# A minibinder for a four helix bundle protein

A tryptophan, the largest of the side chains, lies on one helical face of this target, a four helix bundle protein from Verrucomicrobiota. Alanines, valines and arginines share the surface, and a 65-residue minibinder lays two helices against it. Every structure and effect described here is computed, and none has been checked by experiment.

Target: MEKPPLQTFVTWQKAVRLAAHLYRLSWAEEHRPQGEDLRREAMHLACAIAVAQVATPPDPSDWEMPLGGCAELYTRLHVAELSGALTEREARGLLGQCEELERHLQGVRRTPTRTAGPGADTTNGAWPAPRPRLRG

Starting binder: MTIKELRKKFLEEMKKYEKIVAKIAADDEKNGGNSDDFLSAIAKVIAKMAKPVVKYLSEVRKKLS

The predicted pose of the binder on its target:
């Protein structure tokens, strides 16, 4: 029997959307290596979240690697804005997604249910339009 | 296999997935972008990447313990 698909895990969904966002950005030629690095780091972050979610038995310390990866990506996004690789608008959007992802990661570590922070994911006004649960 | 060899093999496998994601993104942009198919396709590749990551971390942990 297969484990439930990750597509129902809101925190993972947010990380996937952040990575997808970076893959849709256009990078000036001089900034393309930095853009490729950001894309790779975002994909690795989404993978780290998937690893933490599927780990058995569950342990709050499993989330330290995703939290560290999120902090690294956040820092790199600031560097990209300061270096001109991202416009102010692009950086604001990506940094916001990263901040929201961090809040969800902190919530998952503190409360080992699927809910990040206080309350259900339906109260957060999710960036994507996910279908995180079955009606039943 | 040494940790250095494990890392090299792991990074080569990750590069293959990164190229697949990049191709999906390029194809989606040619077709107008912003489709639900794009996010679903990206999500499937990232989910597949998680298994090699788990294997790599498990193997490294064994060699360090």
């Amino acid at each position: 029997m297969e484990k439930p698909p990750l597509q129902t895990f809101v925190t993972w969904q947010k990380a996937v959307r952040l990575a997808a966002h970076l893959y849709r950005l256009s990078w000036a030629e001089e900034h393309r290596p930095q853009g490729e690095d950001l894309r790779r780091e975002a994909m690795h972050l989404a993978c780290a979240i998937a690893v933490a979610q599927v780990a058995t038995p569950p342990d709050p310390s499993d989330w330290e690697m995703p939290l560290g990866g999120c902090a690294e990506l956040y820092t790199r996004l600031h560097v990209a804005e300061l270096s001109g690789a991202l416009t102010e608008r692009e950086a604001r959007g990506l940094l916001g997604q990263c901040e929201e992802l961090e809040r969800h990661l902190q919530g998952v570590r503190r409360t080992p249910t699927r809910t990040a922070g206080p309350g259900a994911d339906t109260t957060n006004g999710a960036w994507p339009a996910p279908r995180p649960r079955l009606r039943g | 296999m040494t940790i250095k060899e494990l890392r090299k093999k792991f990074l080569e496998e990750m590069k293959k997935y990164e190229k697949i994601v990049a191709k999906i993104a390029a194809d989606d942009e040619k077709n107008g972008g912003n489709s639900d198919d794009f996010l679903s396709a990206i999500a499937k590749v990232i989910a597949k990447m998680a298994k090699p990551v788990v294997k790599y971390l498990s193997e490294v942990r064994k060699k360090l313990s």

Each step mutates the parent, meaning the best design so far.

## Along binder helix 2

What does A47→L/A50→S/L57→V do to the starting binder?

Prediction: Binding strengthens, making this the parent. Binder A47 touched only target W12, while leucine also reaches L6 and Q7. Binder S50 adds a hydrogen bond to W12, and V57 sits more closely against target V51. The pose shifts, bringing a salt bridge from binder E18 to target R40 and a backbone hydrogen bond from binder S35 to target R24. No single mutation can take the credit.

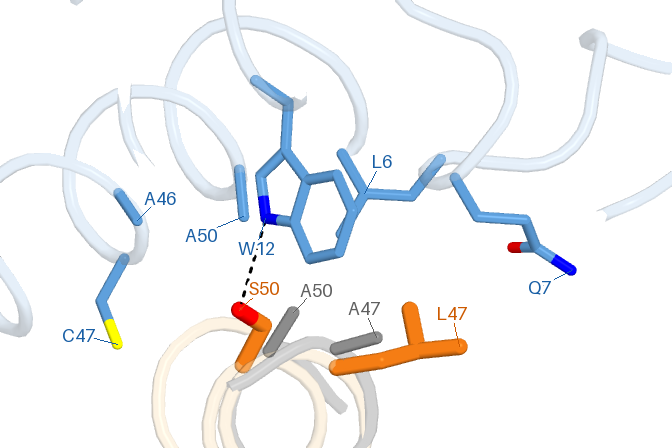
A47→L/A50→S near target L6, Q7 and W12, with the old binder laid onto the new pose, old side chains gray, new ones orange and target residues blue. Throughout, dashed lines are the polar contacts of just the one model drawn; the text goes by what most predictions agree on, which may be fewer bonds.

How does L39→I/R61→T, at opposite ends of the helix, fare?

Prediction: The pair weakens binding and is dropped. Binder L39 leaned on target R17, whereas isoleucine only grazes A20. Threonine loses R61's salt bridge to target D62 and its hydrogen bond to the target's P57 backbone. The pose also moves, and either mutation could be responsible.

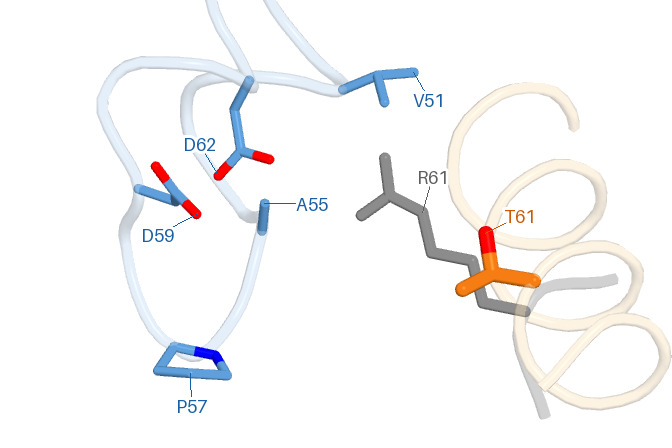
R61→T near target P57, D59 and D62.

What about L47→M?

Prediction: Weaker binding is expected, so leucine stays. Methionine keeps target W12 but loses L6 and Q7, suggesting that a slender, flexible chain fills this corner less well.

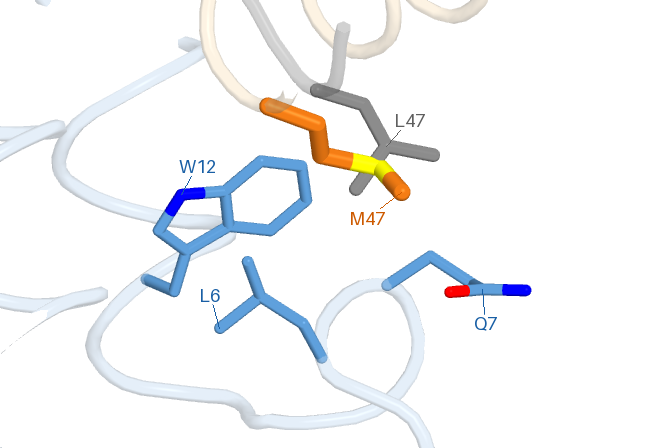
L47→M beside target L6, Q7 and W12.

What happens when V53→S puts a small polar residue in the helix?

Prediction: Binding strengthens greatly, and the mutation is kept. Valine rested on target C47, while serine only skims C47 and V51, and a few contacts elsewhere disappear. The contacts do not explain the gain, though a smaller residue may relieve crowding.

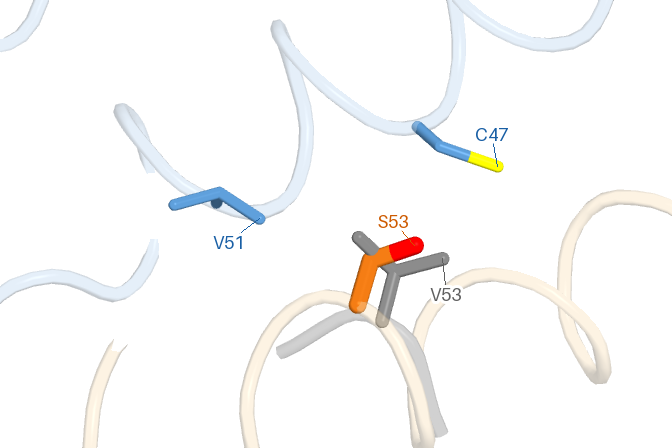
V53→S next to target C47 and V51.

## Around the target's arginines

What follows from F38→L, early in helix 2?

Prediction: Binding weakens sharply, and the parent stands. The binder's phenylalanine lies against target A20 and R24, both of which leucine hardly reaches. A flat ring probably covers the small alanine and the long arginine side chain better.

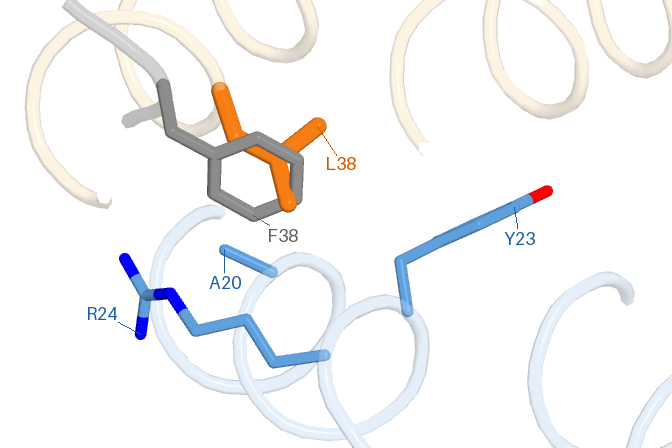
F38→L near target A20, Y23 and R24.

How does E18→D, in helix 1, compare?

Prediction: This too greatly weakens binding and is discarded. Aspartate keeps glutamate's contact with target R40 and its hydrogen bond to H44, but loses M43. With the charge unchanged, the shorter reach is the likely cost.

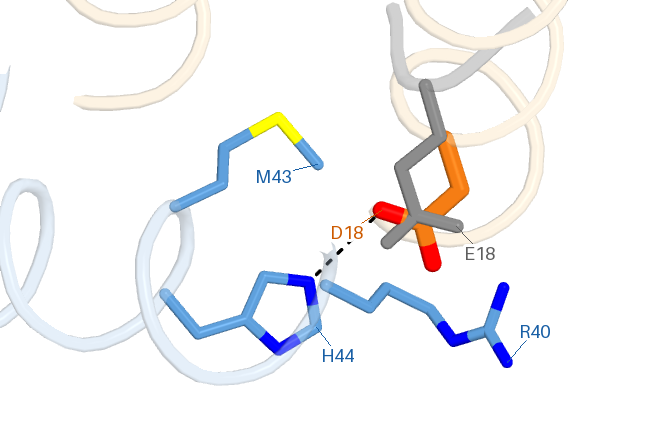
E18→D with target R40, M43 and H44.

What does an acid do in helix 2, with L39→D?

Prediction: It weakens binding, so the parent keeps leucine. The contact with target R17 fades to glancing approaches to V16, R17, A20 and R24. Despite two nearby arginines, no salt bridge forms to replace it.

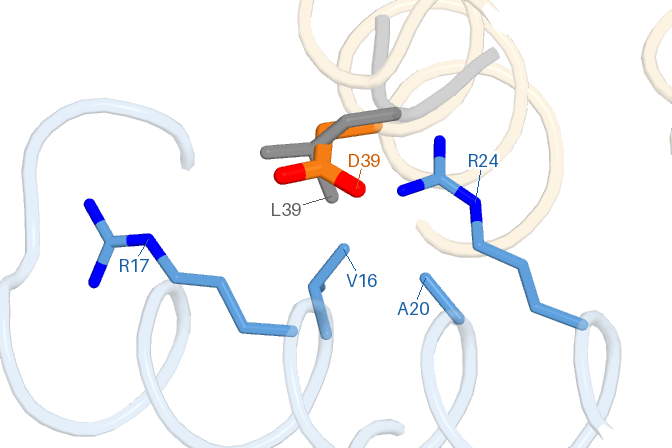
L39→D among target V16, R17, A20 and R24.

## The loop and the far end of helix 2

Where does N34→E/V54→I lead?

Prediction: It strengthens binding and becomes the parent. In the binder's loop, residue 34 only brushes target R24 before and after. Binder I54 meets target V51 and V54, as valine did. Extra nonpolar bulk or attraction to the arginine could help, but the contacts cannot say which.

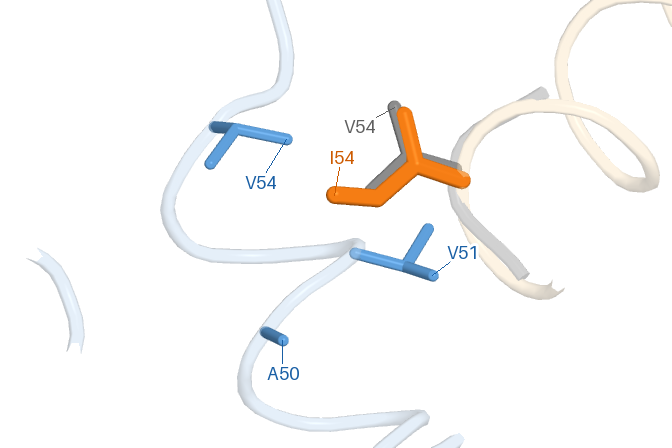
V54→I facing target A50, V51 and V54.

## From target A20 to H44

What comes of a larger ring, F38→W?

Prediction: Binding is much weaker, and phenylalanine remains. Tryptophan still covers target A20 and R24, but binder S35 loses its backbone hydrogen bond to R24. The added bulk may disturb the neighbouring loop.

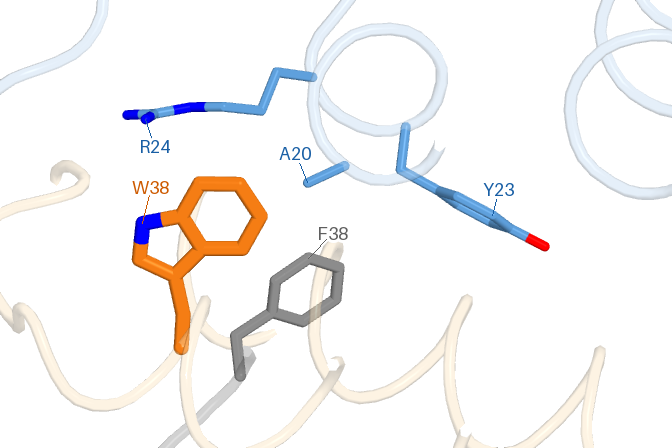
F38→W beside target A20, Y23 and R24.

And A22→I, in helix 1?

Prediction: The mutation weakens binding and is set aside. Isoleucine makes as little contact with target Y23 as the parent's alanine, although binder F38 now reaches Y23. These contacts leave the loss unexplained.

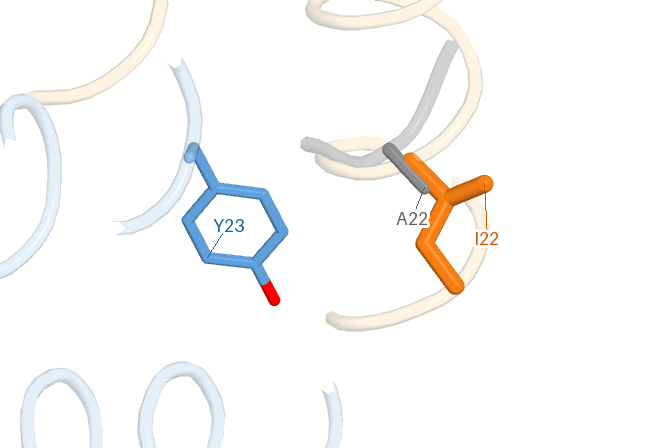
A22→I near target Y23.

How does E18→F/F38→Y/I54→V turn out?

Prediction: Together they weaken binding severely, and none is kept. Binder F18 touches target R40, M43 and H44 but cannot make glutamate's hydrogen bond. Binder Y38 retains target A20 and R24 and adds a hydrogen bond to the A20 backbone, while the restored valine keeps isoleucine's partners. The pose shifts, and the blame cannot be divided.

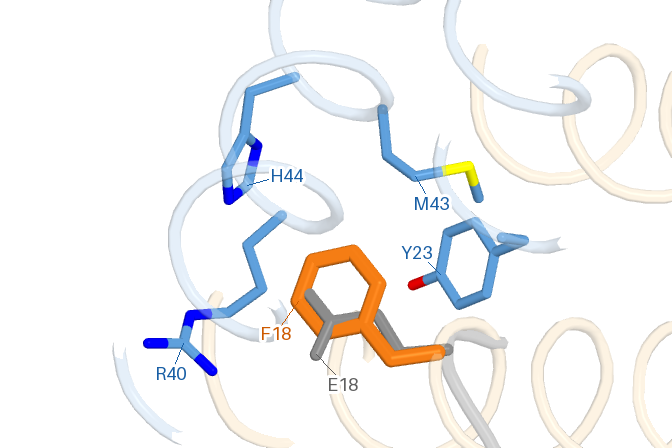
E18→F near target R40, M43 and H44, with the old binder laid onto the new pose.

What if position 38 turns polar, with F38→Q?

Prediction: A large loss of binding rules it out. Glutamine hydrogen-bonds to target R24 but gives up the ring's packing against A20 and R24. Farther away, binder E18 loses its hydrogen bond to target H44. One new polar contact seems a poor trade for the ring.

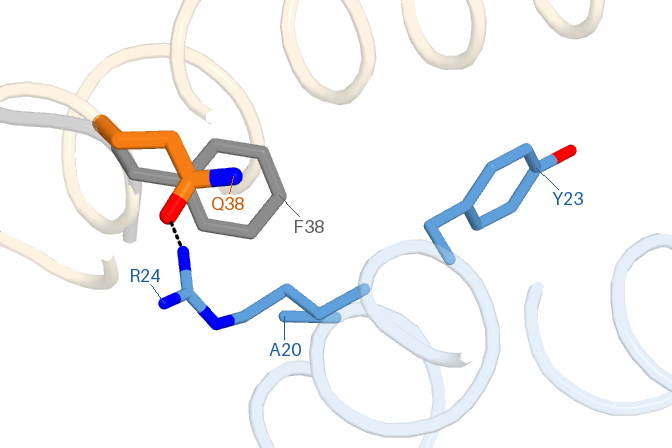
F38→Q by target A20, Y23 and R24.

What does F38→H/A43→I do in helix 2?

Prediction: Binding weakens greatly, and the parent is unchanged. Binder F38 covered target A20 and R24, and binder A43 lay just within reach of W12 and V16. The variant's placement is too uncertain to read new contacts or to separate the two effects.

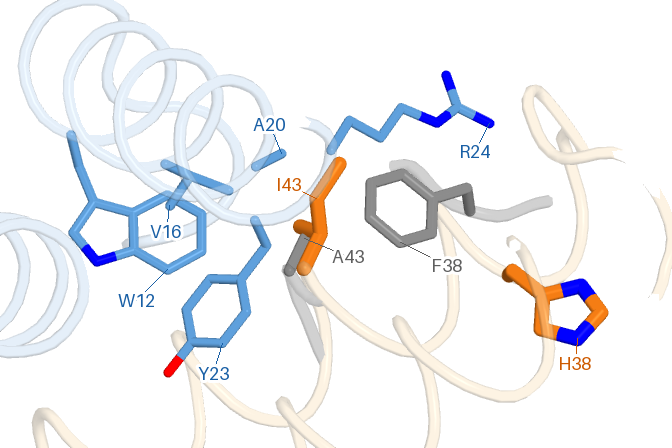
F38→H/A43→I laid onto the parent's pose, near target W12, V16, A20 and R24.

## The middle and start of helix 2

How does M49→Y play out?

Prediction: Much weaker binding results, so methionine stays. Tyrosine keeps methionine's contacts with target M43 and C47 and adds both packing and a hydrogen bond at H44. However, the pose shifts and binder E18 loses target M43, so the rigid ring may be displacing its neighbours.

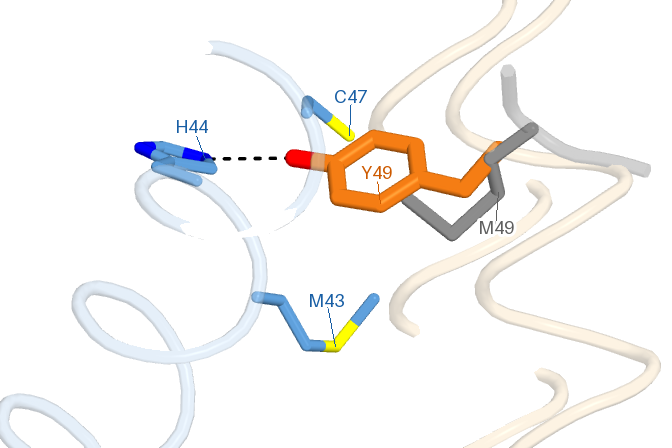
M49→Y against target M43, H44 and C47, with the old binder laid onto the new pose.

What about a ring at position 47, L47→F?

Prediction: Binding is essentially unchanged, and leucine is retained. Both residues reach target L6, Q7 and W12. Since methionine reached only W12 and did worse, spanning all three may be what matters.

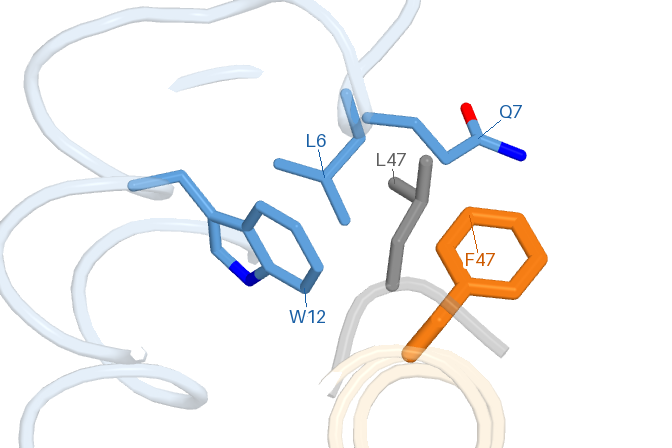
L47→F beside target L6, Q7 and W12.

What does L39→H bring?

Prediction: It strengthens binding and is carried forward. Leucine leaned on target R17, whereas histidine settles against A20. Isoleucine and aspartate only grazed that alanine, so a compact ring may fit here better.

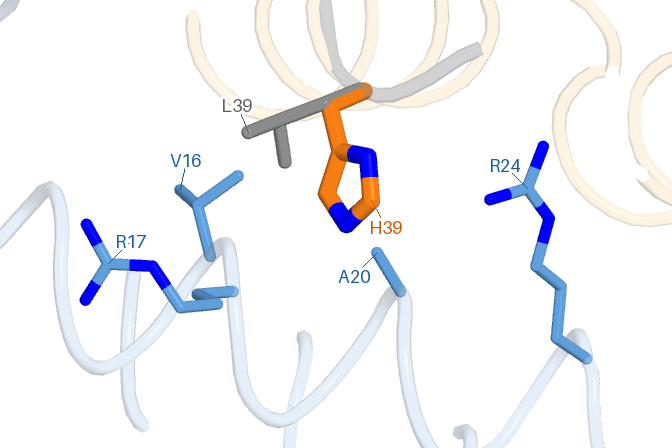
L39→H among target V16, R17, A20 and R24.

## The resulting interface

The best design carries N34→E/L39→H/A47→L/A50→S/V53→S/V54→I/L57→V. It is predicted to bind far more strongly than the starting binder, and its interface is modelled with confidence.

Final binder: MTIKELRKKFLEEMKKYEKIVAKIAADDEKNGGESDDFHSAIAKVILKMSKPSIKYVSEVRKKLS

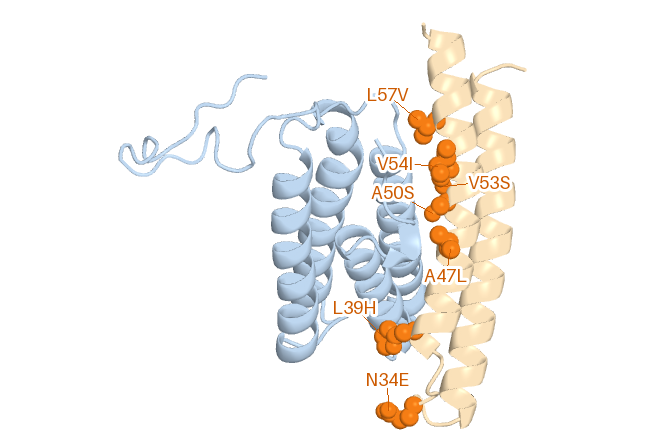
The final complex, with the target pale blue, the binder pale orange and side chains that differ from the start as orange spheres.

What does this target want? The predictions favor phenylalanine at binder 38, over target A20 and R24, with histidine beside it at 39. They favor glutamate at binder 18, long enough to touch target R40 and M43 while hydrogen-bonding to H44, and flexible methionine at 49, against target M43 and C47. Binder 47 needs a side chain that spans target L6, Q7 and W12, such as leucine or phenylalanine. Small residues are preferred at binder 22 and 53.

Nonpolar binder residues I46, I54 and V57 cover target W12, V16, V51 and V54, while D28 and R61 form salt bridges to target R24 and D62. None of these was tested alone.

The predictions argue against leucine, tryptophan or glutamine at binder 38, aspartate at 18 or 39, methionine at 47 and tyrosine at 49. They also caution against trading a good fit for an extra hydrogen bond.